# Designing a minibinder against a GAF domain-containing protein

The target is a GAF domain-containing protein.

Target sequence: MSKPPVPENEEARLSVLKDYNILDTPPEEAFDIIARLASYICGTPIGLVTLIDRHRQWFKSRVGLDFPETPRDLAFCAYTILQPSLLVIPDTKEDERFMEHPLVANDPKIRFYAGAPLITGEGYPLGTLCVIDSIPRDLHSDQKSALLSLAYLAMIHLDNRRRLAFTTSQAAS

Starting binder: SAEAMVRLKDRLIEHVRGQPHLQAGFRQTRDLLKLAIRNGLDTDRLEDAAANIIRGVFPGHPEIQAALEAYERARQ

Here is the predicted structure of the unmutated complex.
């Protein structure tokens, strides 16, 4: 298994991610709804809001998984953040990047992945909204459009959350 | 366009009344959109996102499609 590439601007990306103060925070309703809607719309048992840190993929929201993070080297989303568009893998066993992947061979036995990157206004990808299944799938265009729209709302909520934290900090000082 | 969103919401409520299999998707969509509006995100992109999400939640529902078309016309 080869390691996912790192974005060219990785140090800047990580600095921007840190500024959002999102990693290791408690669950929040907006992200939980987004993950549940993604899972519901796409008909998949797994829906995730993920953040890609230097060495790990951390789940801000998770539907259908009971662990909070993975190593970055195991993250399908580490490929999704390399592009501005939806990444769809209809069958992992037909994809050379993933056919021998540990999460394909072992639980959760991933066969289907679709991920929309969470991109800041300045163009930095922080993570993804993604859906996963243990059977191969394809997505209808309405499902793809909804997934991208939910990713947009996730990014809007991240921005607003950061803005409110700044405003509260300024009022306290 | 806040008025158009309220009209769309009301039509969705009426359509899903008495249809329990549609209620969960409707409630989560409503709650997400309320959070987005409360945060002052009242742009054409937010309204496009709302329409896309509703379309994804209610595939193959002619009354929902008609409500979305009326919403899009009212936004113009």
């Amino acid at each position: 298994m080869s390691k996912p590439p790192v974005p060219e601007n990785e140090e800047a990306r990580l600095s921007v991610l840190k500024d959002y103060n999102i990693l290791d925070t408690p669950p929040e309703e907006a992200f939980d709804i987004i993950a549940r809607l993604a899972s519901y719309i796409c008909g998949t048992p797994i829906g995730l809001v993920t953040l890609i840190d230097r060495h790990r993929q951390w789940f801000k929201s998770r539907v259908g998984l009971d662990f909070p993070e993975t190593p970055r080297d195991l993250a399908f989303c580490a490929y999704t953040i390399l592009q501005p568009s939806l990444l769809v893998i209809p069958d992992t066993k037909e994809d050379e990047r993933f056919m021998e992947h540990p999460l394909v061979a072992n639980d959760p036995k991933i066969r289907f992945y679709a991920g929309a990157p969470l991109i800041t206004g300045e163009g930095y990808p922080l993570g993804t909204l993604c859906v996963i299944d243990s059977i191969p799938r394809d997505l209808h265009s309405d499902q793809k459009s909804a997934l991208l729209s939910l990713a947009y709302l996730a990014m809007i909520h991240l921005d607003n959350r950061r803005r409110l934290a700044f405003t509260t900090s300024q009022a306290a000082s | 366009s806040a008025e158009a969103m309220v009209r769309l919401k009301d039509r969705l409520i009426e359509h899903v009344r008495g249809q329990p299999h549609l209620q969960a998707g409707f409630r989560q969509t409503r709650d997400l959109l309320k959070l987005a509006i409360r945060n002052g995100l009242d742009t054409d992109r937010l309204e496009d996102a709302a329409a896309n999400i509703i379309r994804g939640v209610f595939p193959g529902h002619p009354e929902i499609q008609a409500a979305l078309e009326a919403y899009e016309r009212a936004r113009q």

All structures and changes in binding described here come from computation, not experiment.

## Trial 1

Problem: Is the interaction with the target likely to be reinforced by Q28R+G56Y?

Solution: No, likely severely undermined. In the starting binder, Q28 on helix 2 rests against target R36 and L37, while G56 on helix 3 grazes target I41, D142 and A146. The variant cannot be placed reliably, perhaps because the larger side chains do not fit. The starting design remains the reference, the best so far and the basis for the next edits.

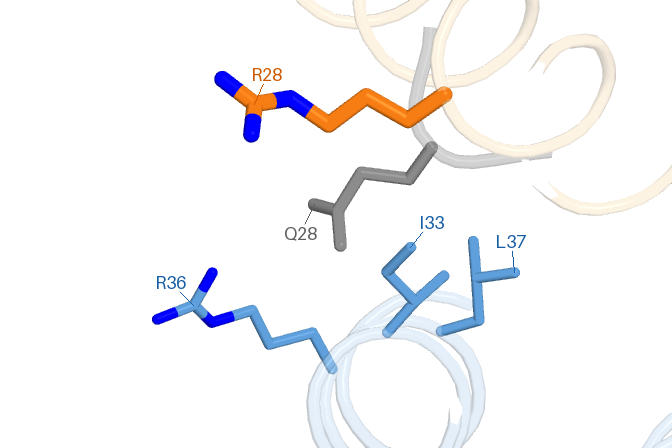
Q28R is overlaid on the earlier pose, with the old side chain gray, the new one orange and target I33, R36 and L37 blue. Only one of the repeated predictions is pictured each time, with dashes for its possible hydrogen bonds; a bond that most other predictions lack is treated as absent in the text.

## Trial 2

Problem: Say whether D10E+G56A is predicted to hurt or help binding.

Solution: It is predicted to help, and the variant becomes the reference. Binder A56 settles against target I41, which glycine only brushed, and binder A24, G25 and Q28 gain contacts with target Y40. Binder position 10 makes no lasting contact either way, so a methyl filling a small hydrophobic gap is the likelier cause, though neither edit is tested alone.

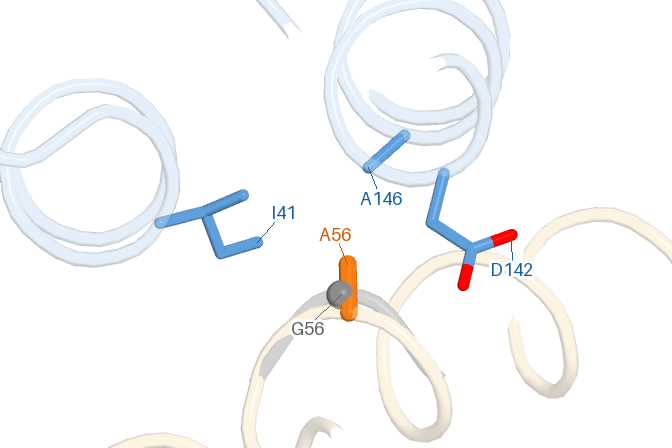
G56A is shown with target I41, D142 and A146.

## Trial 3

Problem: Is binding expected to get worse or better with Q28G+I53L?

Solution: Much worse, most likely. Binder position 28 gives up its packing against target L37 and Y40, and binder A24 and G25 also lose Y40. Binder L53 keeps target L150 but trades S149 for A146. Glycine may both strip away contact surface and destabilize helix 2, although the leucine could share the blame.

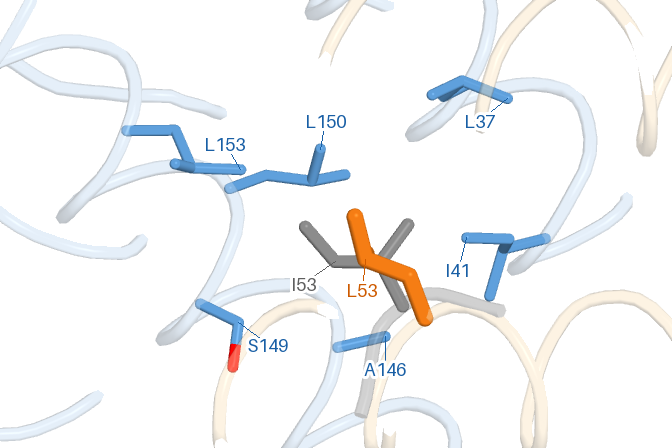
I53L is shown with target residues including A146, S149 and L150.

## Trial 4

Problem: In the computational model, does L32A+K34A+L35M+A56F tighten or loosen the complex?

Solution: It greatly loosens the modelled complex. In the reference, binder L32 meets target L37, binder K34 forms a salt bridge with target E29, and binder L35 touches target A30, I34, L153 and H157. No dependable arrangement emerges for the variant. Disturbing those contacts could explain this, as could crowding target I41 with phenylalanine.

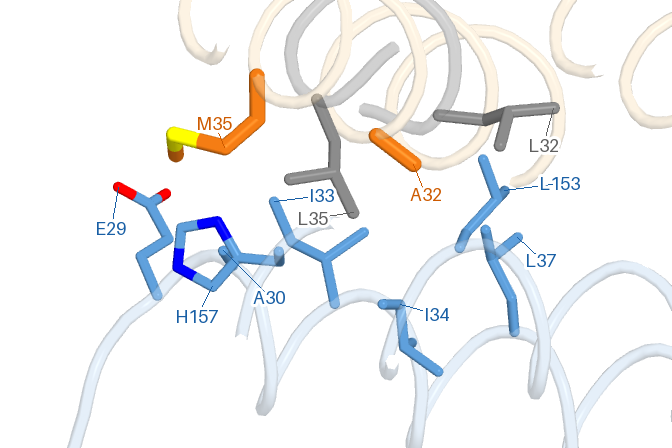
L35M and L32A appear with target residues including A30, I34, L37 and L153.

## Trial 5

Problem: Rate G25A+N52R as positive, negative or null for predicted affinity.

Solution: Strongly negative, most likely. The backbone hydrogen bond from binder G25 to target Y40 gives way to simple packing, and binder A24 and Q28 lose that tyrosine. Binder position 52 switches its hydrogen bond from target S149 to S145. Both sites may favor shorter residues.

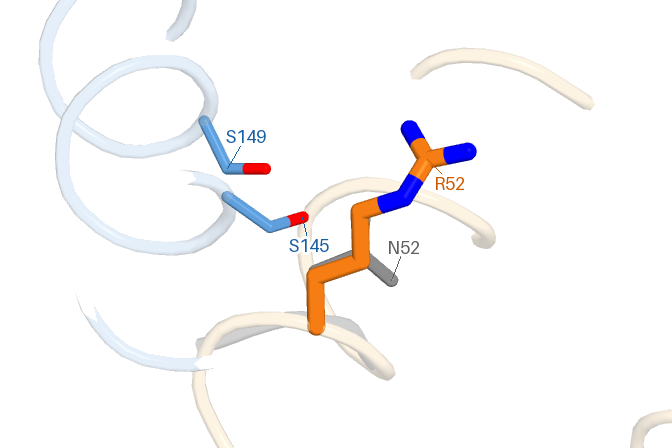
N52R is shown with target S145 and S149.

## Trial 6

Problem: Is the interaction likely to be reinforced by L32I+R45M+I53F+R55F?

Solution: No, likely badly undermined. In the reference, binder L32, R45 and R55 touch target L37, Y152 and D142 respectively, and binder I53 lies against target S149 and L150. The variant has no trustworthy placement. An aromatic ring may be too bulky at position 53, but the four edits cannot be separated.

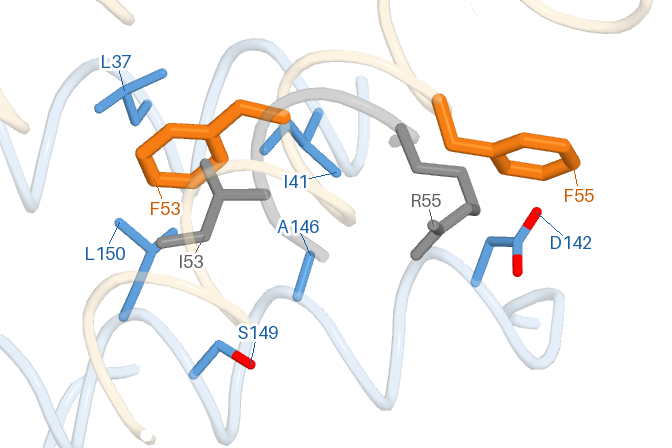
I53F and R55F are overlaid on the earlier pose near target D142, S149 and L150.

## Trial 7

Problem: Say whether Q28R+N52S is expected to hurt or help binding.

Solution: It is expected to hurt greatly. The edits replace binder Q28, which leans on target L37 and Y40, and binder N52, which hydrogen-bonds to target S149. As in trial 1, no convincing complex forms. Suspicion falls on the shared Q28R, which would put positive charge near target R36.

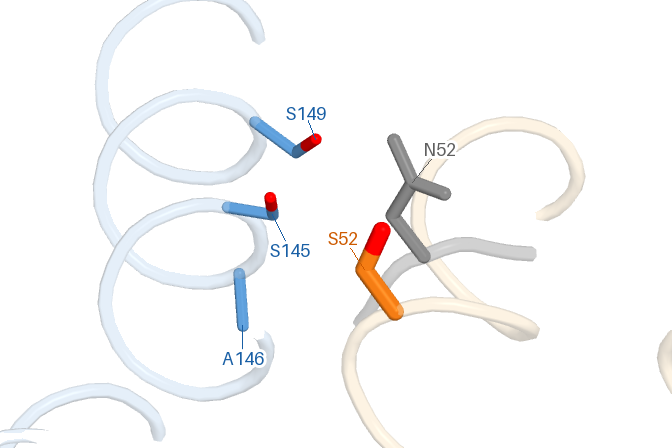
N52S appears with target S145, A146 and S149.

## Trial 8

Problem: Does predicted binding get worse or better with H21D+Q23A+T29I+L35E?

Solution: Better, most likely, and all four edits enter the reference. The binder shifts, and two of its previously idle positions engage: D21 forms a salt bridge with target R36, and I29 meets hydrophobic target L153. Binder E35 gives up leucine's contacts, while position 23 still has no steady partner.

Elsewhere, binder L22 reaches target Y40, binder A24 moves from target Y40 to I33, and binder Q28 hydrogen-bonds to the backbone of target A30. The gain may reflect this whole rearrangement.

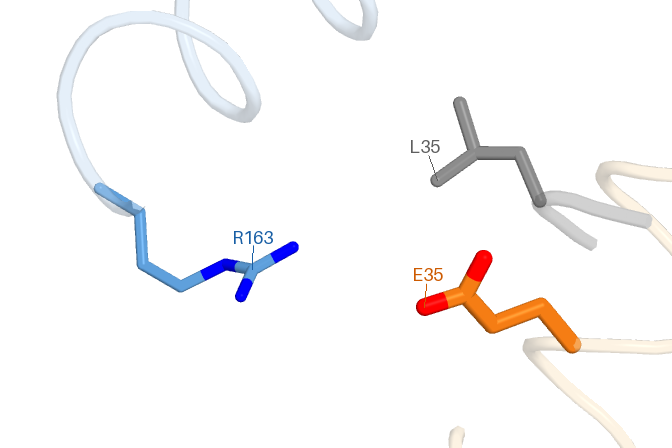
L35E is shown near target R163, with the old binder overlaid on the new pose.

## Trial 9

Problem: In the model, does S1G+K9F tighten or loosen the complex?

Solution: It tightens the modelled complex, and both edits join the reference. Neither position touches the target consistently, before or after. Binder A49 gains target Y152 while binder L32 loses target I156, so the contacts offer no clear explanation.

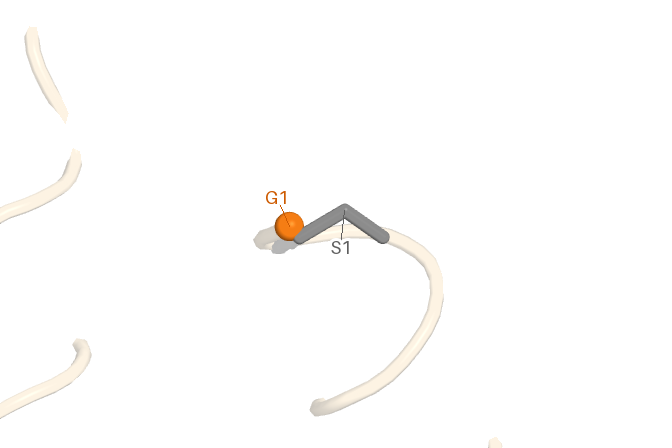
S1G is shown with no target residue near enough to draw.

## Trial 10

Problem: Rate D21A+R45L as positive, negative or null for predicted affinity.

Solution: Null, most likely, so the reference stands. Binder A21 loses the salt bridge to target R36, while binder L45 lies against target Y152 as arginine did. The bridge seems dispensable, unless the leucine offsets its loss.

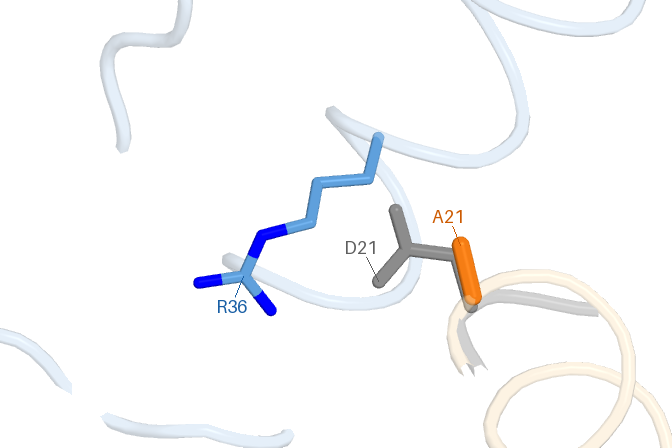
D21A is shown with target R36.

## Trial 11

Problem: Is the interaction likely to be reinforced by D21N+R55Q?

Solution: No, likely left as is, and neither edit is kept. Binder N21 replaces the salt bridge to target R36 with a hydrogen bond. Binder Q55 stays against target D142 and adds a hydrogen bond to it. Neutral polar groups appear adequate at both sites.

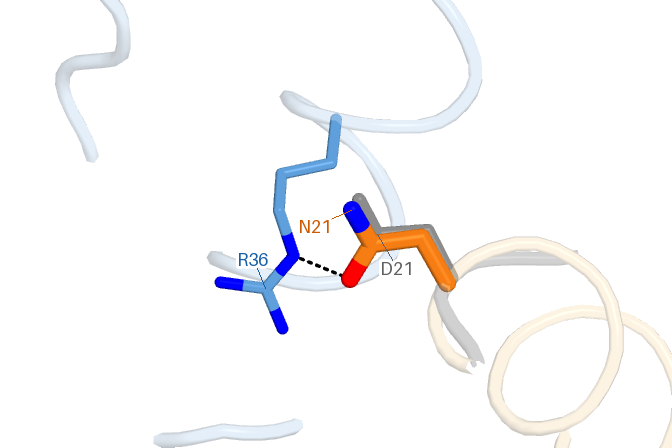
D21N appears beside target R36.

## Trial 12

Problem: Say whether Q28N+I53Y is predicted to hurt or help binding.

Solution: It is predicted to hurt badly. Binder N28 preserves glutamine's hydrogen bonds to target A30 and H157. Binder Y53, however, leaves target S149, L150 and L153 for L37 and I41. The tyrosine is thus the likelier culprit, probably too large for the space isoleucine fills.

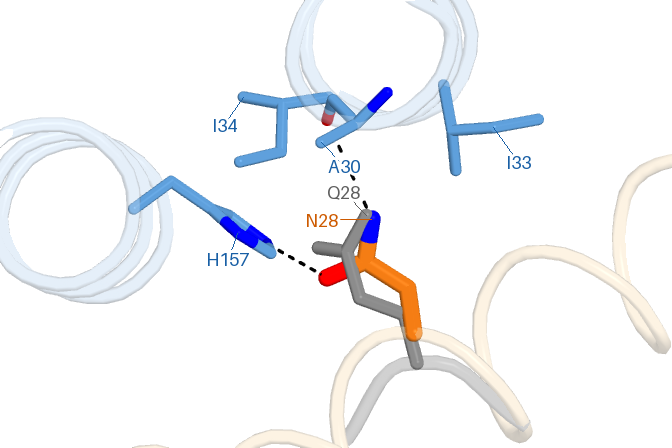
Q28N is shown with target A30, I33, I34 and H157.

## Trial 13

Problem: Is binding expected to get worse or better with A24V+R55E?

Solution: Most likely neither, and the reference is unchanged. Binder V24 keeps target I33 and also reaches E29, while binder E55 brings negative charge close to acidic target D142. Extra packing may cancel the repulsion, or both effects may be small.

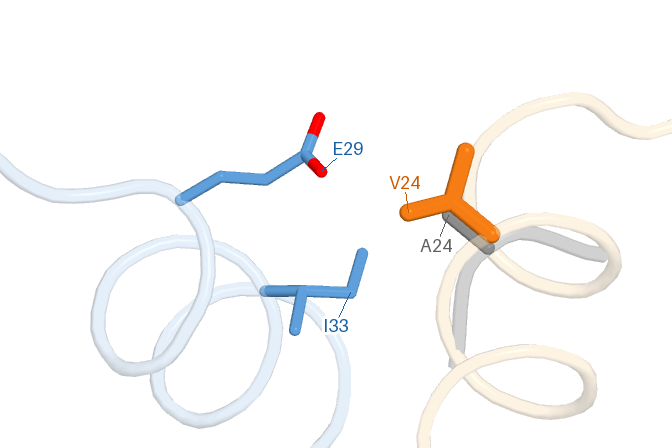
A24V is shown with target E29 and I33.

## Trial 14

Problem: In the model, does A56Y+V57L tighten or loosen the complex?

Solution: It loosens the modelled complex. Binder A56 and V57 both sit against target I41. Tyrosine leaves it for target H140, D142 and Q143, hydrogen-bonding to the last, while leucine keeps it and adds target Y40. The added contacts do not explain the loss, though smaller residues may let helix 3 sit more snugly.

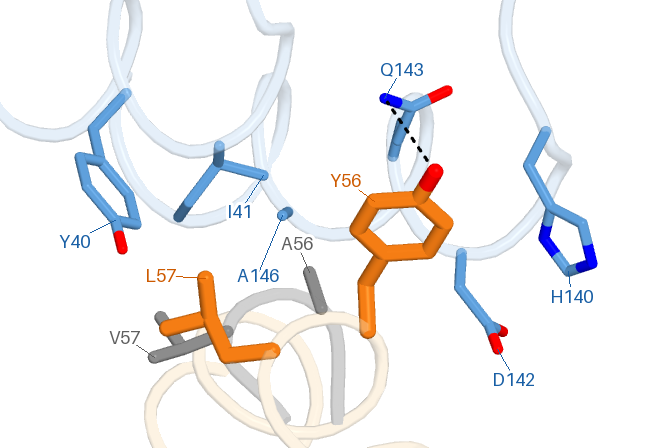
A56Y and V57L appear with target residues including Y40, I41, D142 and Q143.

## Trial 15

Problem: Rate A24F+Q28E as positive, negative or null for predicted affinity.

Solution: Null, most likely, so the reference stays. Binder F24 adds target E29 to alanine's contact with target I33. Binder E28 loses the hydrogen bonds to target A30 and H157 and only skims the surface. The ring may compensate, or those bonds may contribute little.

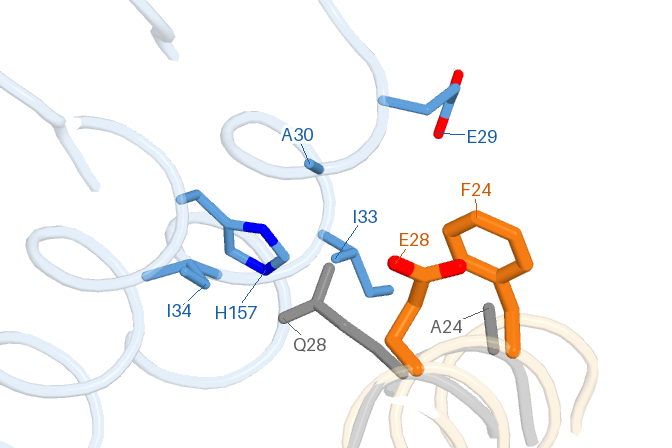
Q28E and A24F appear with target E29, A30, I33, I34 and H157.

## Trial 16

Problem: Is the interaction likely to be reinforced by G25W+R45W?

Solution: No, likely heavily undermined. Binder G25 lightly touches target I33 and L37, whereas tryptophan presses on both and on Y40. Binder L22, A24 and Q28 each lose a contact, while binder W45 retains target Y152. This suggests that bulk at position 25 pries helix 2 away.

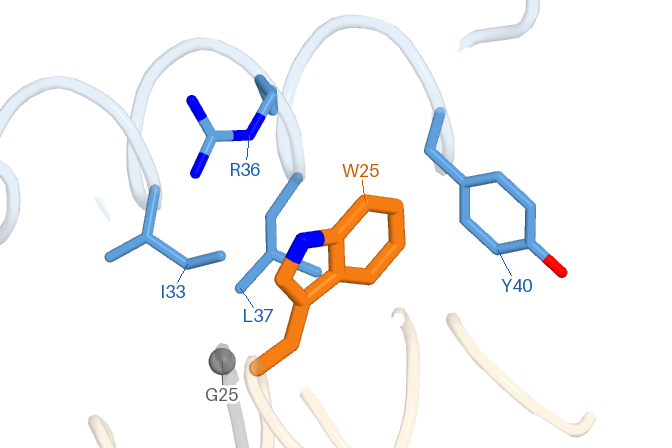
G25W is shown with target I33, R36, L37 and Y40.

## The resulting design and its lessons

The best design comes from trial 9 and carries S1G+K9F+D10E+H21D+Q23A+T29I+L35E+G56A. It is predicted to bind far better than the start, with a confidently modelled interface.

Final binder: GAEAMVRLFERLIEHVRGQPDLAAGFRQIRDLLKEAIRNGLDTDRLEDAAANIIRAVFPGHPEIQAALEAYERARQ

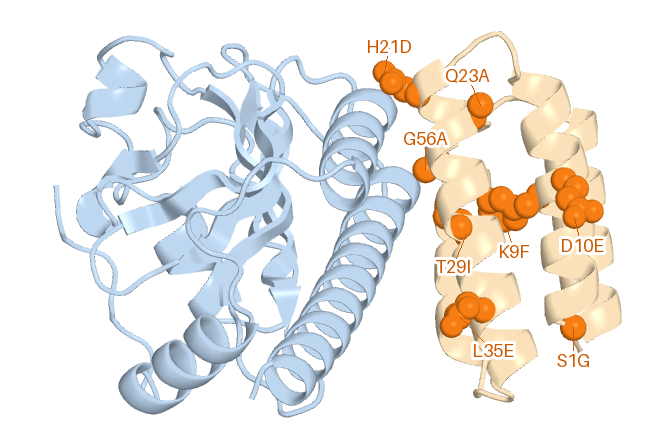
The final complex shows the target in pale blue, the binder in pale orange and side chains that differ from the start as orange spheres.

The predictions favor two helices presenting modestly sized hydrophobic side chains. On helix 2, binder L22, A24, I29 and L32 meet target Y40, I33, L153 and H157 respectively. On helix 3, binder R45, L46 and A49 gather around target Y152, binder I53 fits against target S149, L150 and L153, and binder A56 and V57 cover target I41.

Amides supply hydrogen bonds, from binder N52 to target S149 and from binder Q28 to target A30 and H157. Binder positions 21, 24 and 55 look permissive, and charge pairing with target R36 or D142 appears optional.

The predictions disfavor enlarging binder G25, arginine or glycine at 28, replacing N52 or I53, and aromatic rings at 56, although each warning rests on combined edits. Where the helices lie close to this target, a compact side chain generally looks preferable to a large one that touches more residues.